# A nanobody against a phage protein, edit by edit

The nanobody covers a mostly helical surface of its target, a phage protein, where aromatic and aliphatic side chains lie among polar and charged ones. Every structure and outcome here is computed rather than measured, with each effect resting on a prediction of the interface.

Target sequence: MKPSDDYYYQLDAAYQRKVDWQAGYEIALDEVAMEIDNDLKQGDQTHYHELTEMLCDNDNFWLAIGSGASYEPYRQEAIKKIAKRELHARMNDYDPD

Starting binder sequence: EVQLVESGGGLVQPGGSLTLSCAASGFTLSIDLMAWYRQAPGKKRELVAGISPGGRTGYDDSVKGRFTISRDNAKNSVYLQMNSLRAEDTAVYYCARINLETFSPEDNVWGQGTLVTVSS

The predicted pose of the binder on its target:
């Protein structure tokens, strides 16, 4: 293998690993979000309380429930924020170093 | 049986005050988002005020500074203190537990309502 060919192979492989990591991260985030959504439906108080306070801190949530508009987008956005925090906490406990 | 029962409605003159009460039974409201809605004749039911389990509140702009929502978890109750009442505050007032698990309005718990009439 020529040095230039090996160089391109290494760059392509590095790019593909970055894409795979990003895809894996998004899958993990979606899985944690689904866990939280299911826990909420089963009455988990920790996620329920956190979700409630995040929503009540959002003026657009108050406008939606007051006007009869759907607030499901705000619920899903809040769940994703909680999921991201939870995923990063799991990664930190796993000793990412 | 899960229920919300409103009380305290009545006839009051403009500028007057009234306190609405909402007693919960069959569940513990201390962990729930609770709200007051109102419905005037020919209008949609609209949010008046809401209170989170942690005490964060939200108000419709038309009632800010005049109405105060509060909760008393020991009495499993929510209150709406209504001051400087105006004719446009005339409505049936409903207490609600907002369903945050599914966000389906049909899953909210609603009271039967209490009538507030503000008239000279």
């Amino acid at each position: 293998m020529k040095p230039s060919d090996d160089y391109y192979y290494q760059l392509d492989a590095a790019y593909q690993r970055k894409v795979d990591w990003q895809a894996g991260y998004e899958i993990a985030l979606d899985e944690v979000a689904m866990e939280i959504d299911n826990d909420l439906k089963q009455g988990d108080q920790t996620h329920y309380h956190e979700l409630t306070e995040m929503l009540c801190d959002n003026d657009n949530f108050w406008l939606a429930i007051g006007s009869g508009a759907s607030y499901e987008p705000y619920r899903q956005e809040a769940i994703k924020k909680i999921a991201k925090r939870e995923l990063h906490a799991r990664m930190n406990d796993y000793d990412p170093d | 049986e899960v229920q919300l029962v409103e009380s305290g409605g009545g006839l009051v003159q403009p500028g007057g005050s009234l306190t609405l009460s909402c007693a919960a039974s069959g569940f513990t409201l201390s962990i729930d988002l609770m709200a007051w809605y109102r419905q005037a004749p020919g209008k949609k039911r609209e949010l008046v005020a809401g209170i989170s389990p942690g005490g964060r509140t939200g108000y419709d702009d038309s009632v800010k500074g005049r109405f105060t929502i509060s909760r008393d978890n020991a009495k499993n109750s929510v209150y709406l203190q209504m001051n400087s009442l105006r004719a446009e505050d005339t409505a049936v007032y409903y207490c609600a537990r907002i369903n945050l698990e599914t966000f389906s309005p049909e899953d909210n718990v609603w009271g039967q309502g209490t009538l507030v009439t503000v008239s000279s």

Numbering is sequential along each chain and follows no antibody scheme. Of the binder's three variable loops, CDR1 reaches target Tyr48, Phe61 and Trp62, CDR2 lies by the acidic Glu53 and Asp57, and CDR3 spans a region including Leu40, Tyr48 and Arg75. Each variant is made from and compared with the incumbent, the best design so far.

1. The Leu100 to Ile variant, in CDR3, is predicted to bind neither better nor worse than the starting design. Leucine rests against target Tyr48, Thr52, Leu55 and Phe61. Isoleucine, which branches nearer the backbone, trades Phe61 for Leu51, and framework Tyr37 loses its hydrogen bond to the backbone of target Ile65. The similar hydrophobic bulk seems to serve equally well, and the start remains the incumbent.

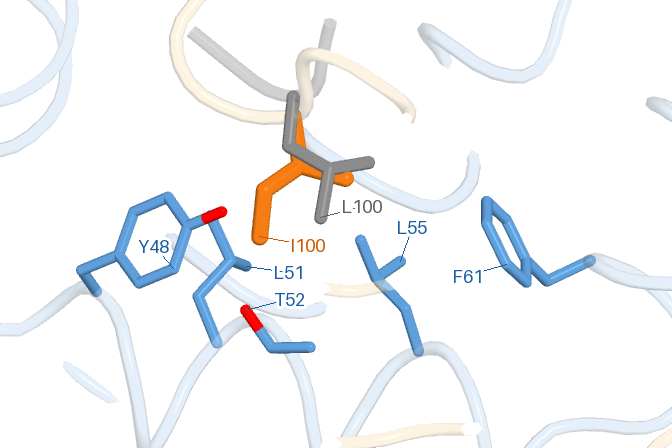
Leu100 to Ile, with the old side chain gray, the new one orange, and target Tyr48, Leu51, Thr52, Leu55 and Phe61 blue. The close-ups each come from a single predicted structure, whose polar contacts are dashed; the discussion ignores those that don't recur across predictions.

2. With Leu33 to Phe in place in CDR1, predicted binding falls. Leucine sits on a hydrophobic patch formed by target Cys56, Phe61 and Trp62. The phenylalanine cannot be placed reliably, so it is only an inference that its rigid ring fits poorly among the present neighbours.

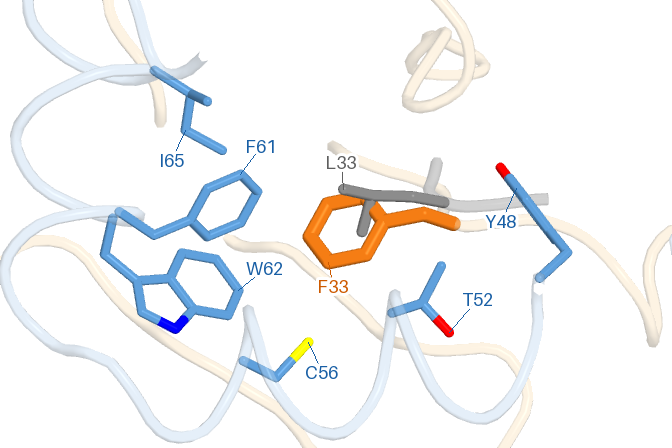
Leu33 to Phe beside target Cys56, Phe61, Trp62 and Ile65.

3. The binder carrying Ile31 to Leu and Asp32 to Met, both in CDR1, matches the incumbent in predicted binding. Ile31 only grazes target Gln45 and Tyr48, whereas Leu31 meets His49 and adds a backbone hydrogen bond to it. Met32 replaces the aspartate's hydrogen bond to target Tyr48 with packing. Gains and losses may cancel, and neither edit is kept.

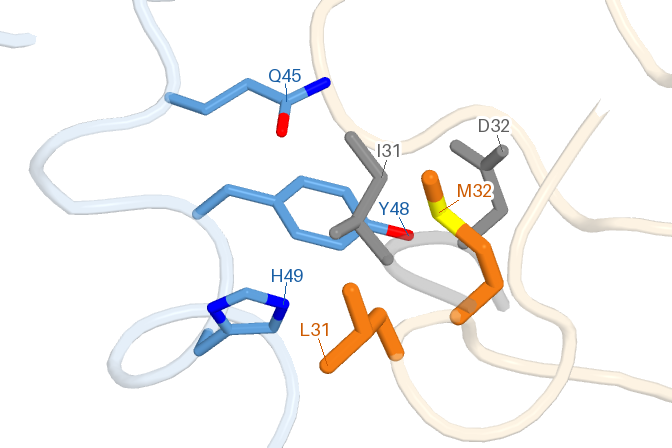
Ile31 to Leu and Asp32 to Met with target Gln45, Tyr48 and His49.

4. For Glu101 to Asp in CDR3, the computed binding outlook is likely neutral. Glutamate lies against target Leu40 and Tyr48, and its backbone bonds to Arg75. Aspartate keeps the charge on a shorter side chain, but its position is too uncertain to say which contacts survive.

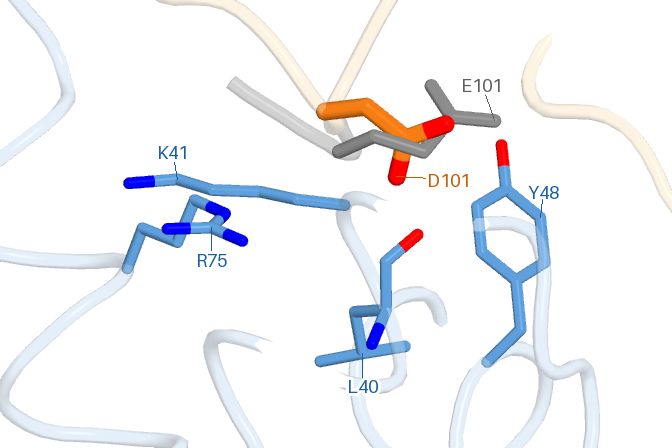
Glu101 to Asp with target Leu40, Lys41, Tyr48 and Arg75.

5. The variant pairing Arg56 to Thr in CDR2 with Leu100 to Tyr looks level with the incumbent in modelled binding. Thr56 exchanges a salt bridge with target Asp57 for a hydrogen bond to Glu53. Tyr100 keeps target Tyr48 and bonds to Thr52, but leaves Leu55 and Phe61. Hydrogen bonds to target Arg75 and Ile65 also disappear. One edit could be masking the other, and neither is kept.

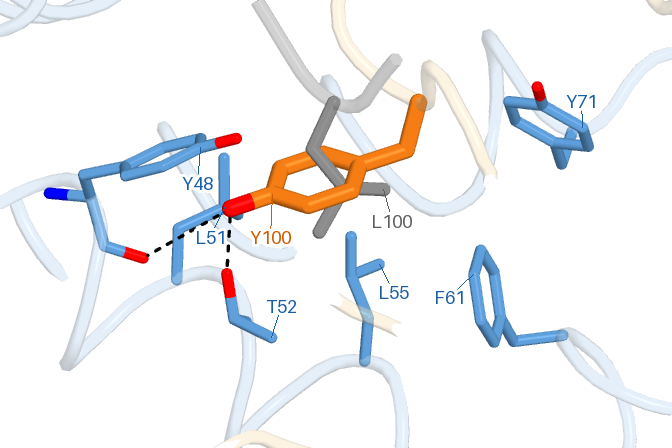
Leu100 to Tyr among target Tyr48, Thr52, Leu55 and Phe61.

6. With Gly50 to Glu in CDR2 and Leu100 to Pro, expected binding drops. Neither new residue has a dependable position. Glutamate adds bulk and charge where glycine just brushes target Trp62, while proline constrains the backbone and removes a well-packed leucine. Either could be responsible.

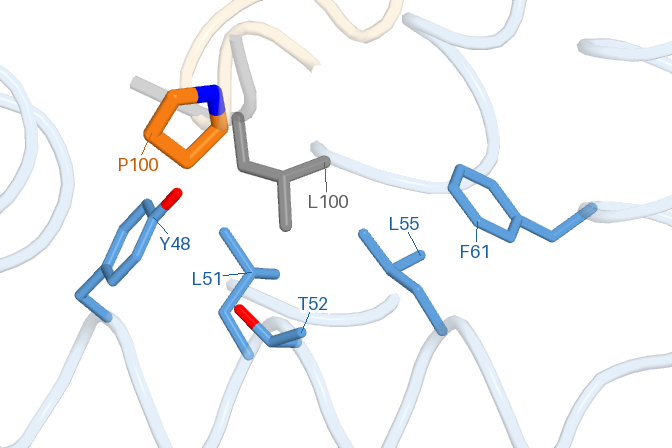
Leu100 to Pro, laid onto the earlier design's pose, with target Tyr48, Thr52, Leu55 and Phe61.

7. Carrying Asn99 to Ser in CDR3, the binder is predicted to equal the incumbent. Asparagine makes only marginal contact with target Tyr71, and the serine's placement is unresolved. Exchanging one small polar side chain for another probably matters little here.

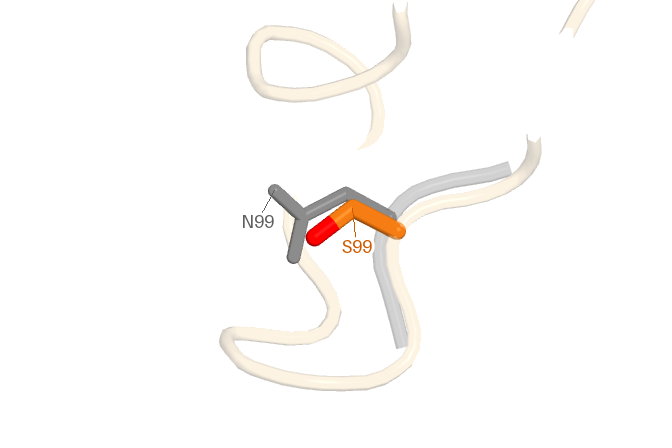
Asn99 to Ser, with no target residue close enough to draw.

8. For Ile31 to Leu alone, the binding prediction is neutral. Isoleucine skims target Gln45 and Tyr48, leucine skims only Tyr48, and binder Leu100 loses its own packing with that tyrosine. The His49 contacts of variant 3 do not appear, suggesting that leucine alone does not secure them.

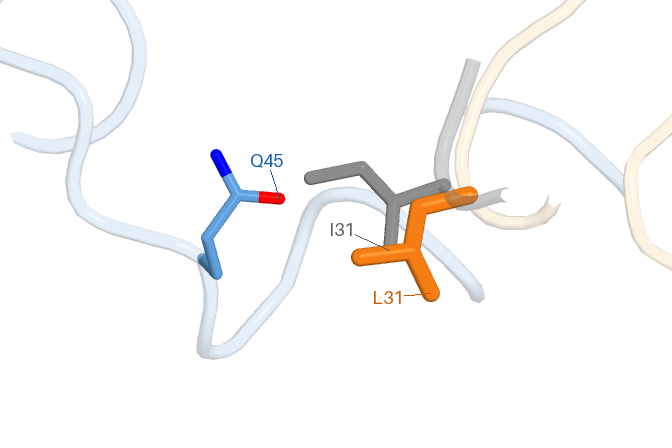
Ile31 to Leu near target Gln45.

9. The Gly58 to Leu variant, in CDR2, is modelled as binding about as well as the incumbent. Leucine turns a glancing approach to target Trp62 into real packing. Covering an aromatic ring is often useful, but this added contact brings no evident gain, and glycine stays.

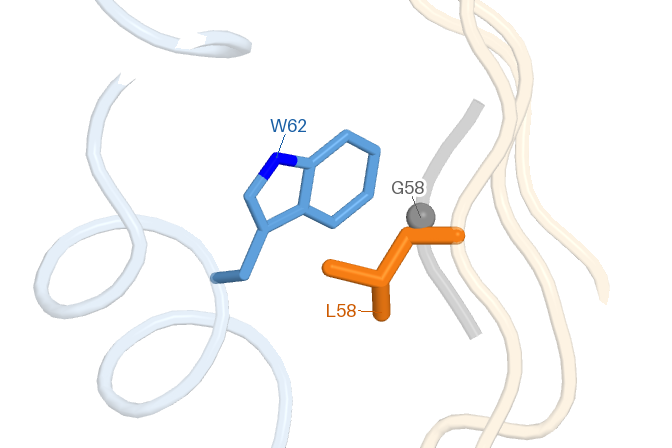
Gly58 to Leu beside target Trp62.

10. With Leu100 to Met in place, predicted binding stays level. Methionine retains target Tyr48, Leu55 and Phe61 but lets go of Thr52, and the backbones of binder residues 100 and 101 no longer bond to target Arg75. As with isoleucine, the site appears to accept another hydrophobic side chain of similar size.

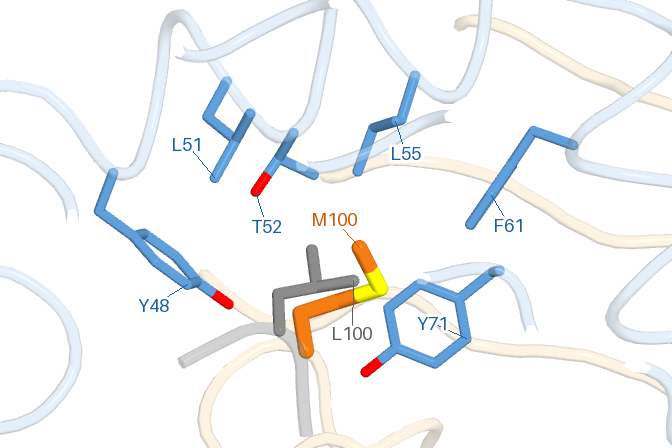
Leu100 to Met among target Tyr48, Thr52, Leu55 and Phe61.

11. The binder combining Leu33 to Phe with Ile98 to Leu in CDR3 matches the incumbent in computed binding. Phe33 keeps target Cys56, Phe61 and Trp62 and adds Ile65. Leu98 also meets Ile65, where isoleucine only grazed target Tyr48 and Tyr71. Elsewhere, CDR3 gains contacts with target Gln45 and Lys41, while CDR2 loses some packing. Comparison with variant 2 suggests that Leu98 helps accommodate the ring, but the pair is not kept.

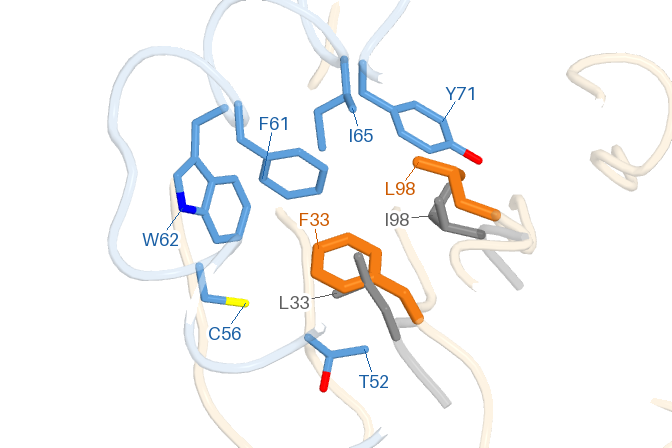
Leu33 to Phe and Ile98 to Leu with target Cys56, Phe61, Trp62, Ile65 and Tyr71.

12. For Ser52 to Arg in CDR2, the computed binding outlook is likely negative. Serine hydrogen-bonds to target Glu53 and nestles against Cys56. Arginine would complement the nearby acids in charge, yet it has no reliable placement. It may be too large for the space serine occupies.

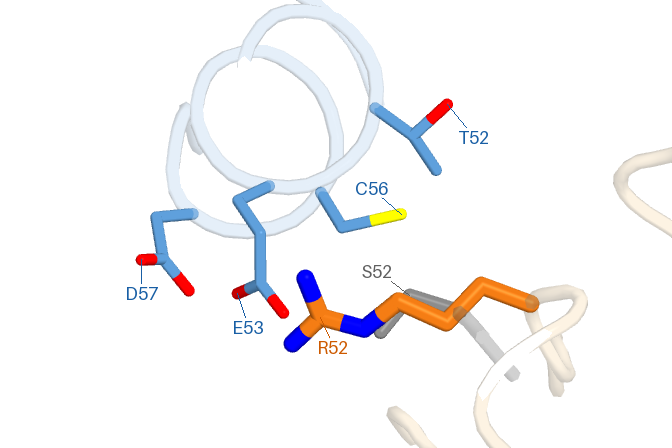
Ser52 to Arg with target Thr52, Glu53, Cys56 and Asp57.

13. The Glu101 to Tyr variant is predicted to bind better than the incumbent. Tyrosine preserves the contacts with target Leu40 and Tyr48 and the backbone bond to Arg75. It also reaches target Gly43 and Gln45, forming a hydrogen bond with the latter. A broad ring with a polar tip seems to suit this partly hydrophobic, partly polar surface. This variant becomes the incumbent.

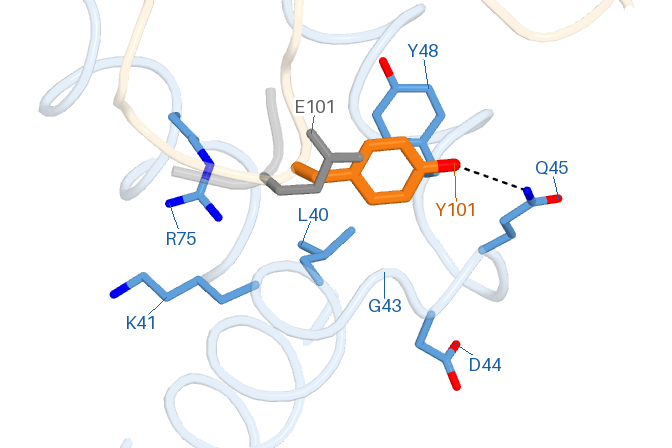
Glu101 to Tyr among target Leu40, Gly43, Gln45, Tyr48 and Arg75.

14. With Ile31 to Asn and Arg56 to Thr in place, predicted binding rises. Residue 31 stays peripheral, with asparagine just brushing target Tyr48. In the incumbent, Arg56 forms salt bridges with target Glu53 and Asp57, whereas threonine hydrogen-bonds to Glu53, keeps Cys56 and leaves Asp57. These contacts do not readily explain the gain, and neither edit is tested alone. Both are carried forward.

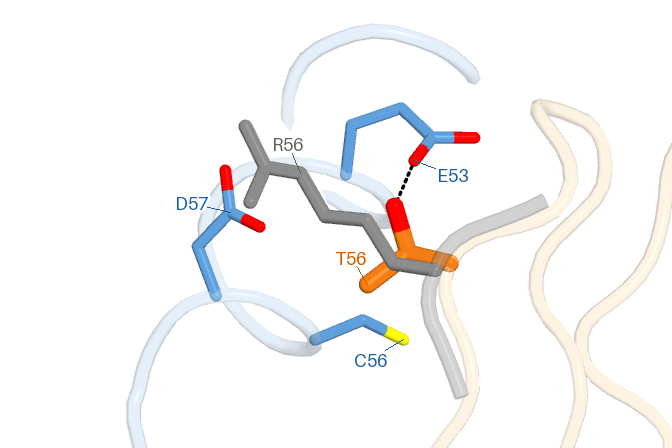
Arg56 to Thr beside target Glu53, Cys56 and Asp57.

15. Carrying Ser52 to Asp, the binder falls far short of the incumbent in predicted binding. Serine's hydroxyl can donate a hydrogen bond to target Glu53, which a charged aspartate side chain cannot. Repulsion between the acids is also plausible, although the new geometry is uncertain.

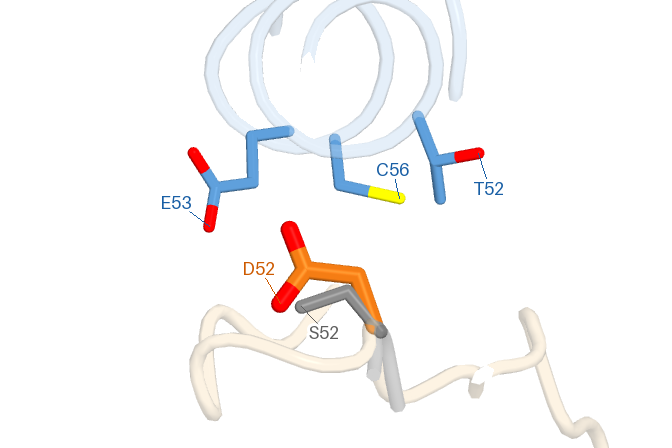
Ser52 to Asp with target Thr52, Glu53 and Cys56.

16. For Ser52 to Asn with Asn99 to Leu, the binding prediction is strongly negative. In the incumbent, Ser52 bonds to target Glu53 and the Asn99 backbone to target Tyr71. Neither replacement can be positioned with confidence. The effects cannot be separated, though the result fits a need for a small side chain at binder position 52.

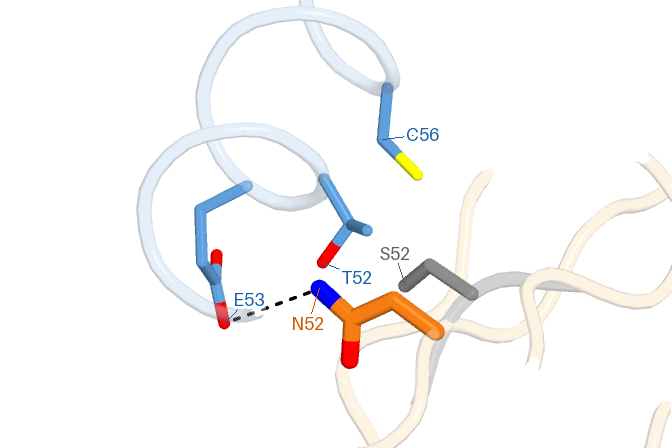
Ser52 to Asn with target Thr52, Glu53 and Cys56.

17. The Phe103 to Asp variant, in CDR3, is predicted to bind far better than the incumbent. Phenylalanine, which initially contacts target Leu55, Tyr71 and Arg75, by now rests only on Glu72. Aspartate also lies against Glu72, bringing like charges together, so the local contact does not explain the gain. Binder Leu100 acquires a backbone hydrogen bond to target Tyr48, hinting that the loop settles more favorably. This variant becomes the incumbent.

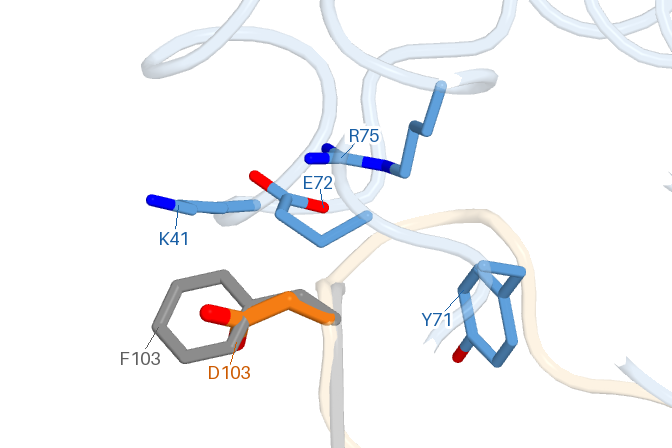
Phe103 to Asp with target Lys41, Tyr71, Glu72 and Arg75.

18. With Asn99 to Ser and Tyr101 to Phe, modelled binding falls. Ser99 retains the backbone bond to target Tyr71. Phe101 keeps the ring's packing but loses the hydrogen bond to target Gln45 and a backbone-to-backbone bond with Lys41, while binder Pro105 leaves target Tyr71. The missing hydroxyl is the likelier cause, since Ser99 is neutral in variant 7, although that test uses an earlier incumbent.

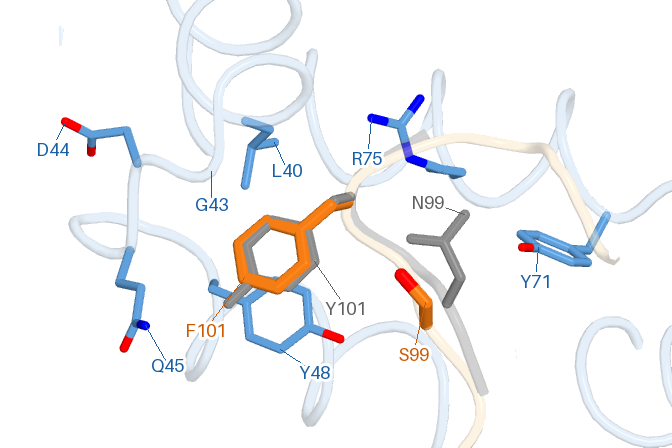
Tyr101 to Phe and Asn99 to Ser with target Leu40, Gln45, Tyr48, Tyr71 and Arg75.

19. The binder carrying Pro53 to Tyr in CDR2 greatly underperforms the incumbent in predicted binding. Proline fits against target His49 and Thr52, while tyrosine keeps only His49. Proline's rigidity may also shape the turn that presents binder Ser52 and Gly54 to target Glu53, which would help account for so large a loss.

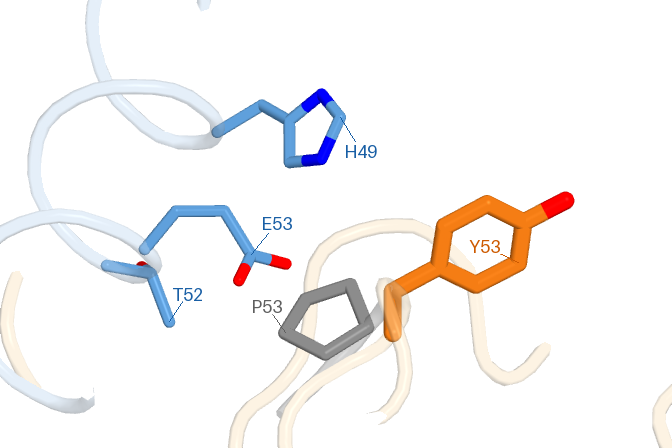
Pro53 to Tyr beside target His49, Thr52 and Glu53.

The best design overall is variant 17, which carries Ile31 to Asn, Arg56 to Thr, Glu101 to Tyr and Phe103 to Asp. Its predicted binding is far better than that of the start, and its interface is modelled with confidence.

Final binder sequence: EVQLVESGGGLVQPGGSLTLSCAASGFTLSNDLMAWYRQAPGKKRELVAGISPGGTTGYDDSVKGRFTISRDNAKNSVYLQMNSLRAEDTAVYYCARINLYTDSPEDNVWGQGTLVTVSS

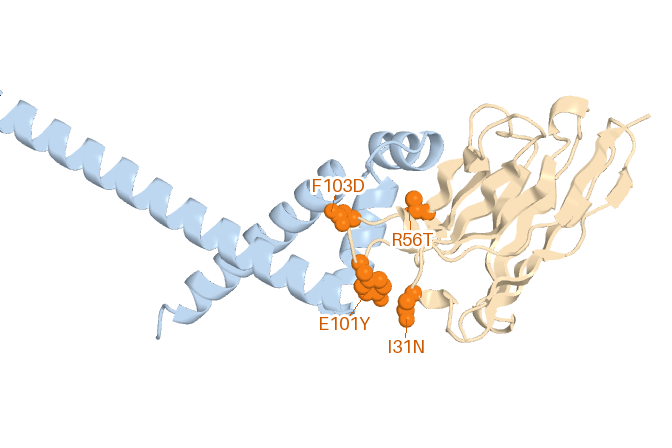
The final complex, with the target pale blue, the binder pale orange and the side chains that differ from the start as orange spheres.

Against this target, the predictions favor a CDR3 anchored by positions 100 and 101. A medium-sized hydrophobic residue suits position 100, against target Tyr48 and Leu55, with leucine, isoleucine and methionine ranking alike. Tyrosine is preferred at 101, where it covers target Leu40 and Tyr48 and bonds to Gln45. Backbone hydrogen bonds from this loop to target Tyr71 and Arg75 accompany that packing. Aspartate is strongly favored over phenylalanine at binder position 103, for reasons the contacts leave open.

In CDR2, the predictions favor a compact Ser52, Pro53 and Gly54 turn facing target Glu53, while Thr56 shows a benefit only in company with Asn31. Binder Leu33 covers the hydrophobic patch at target Phe61 and Trp62, and the unedited framework residues Tyr37 and Leu47 hold on near target Ile65. Extra hydrophobic contact from binder positions 32 and 58 brings no clear predicted gain. The edits to avoid, by these predictions, are larger or charged residues at 52, tyrosine at 53, phenylalanine at 33 without Leu98, the pairing of Glu50 with Pro100, and probably removal of the Tyr101 hydroxyl.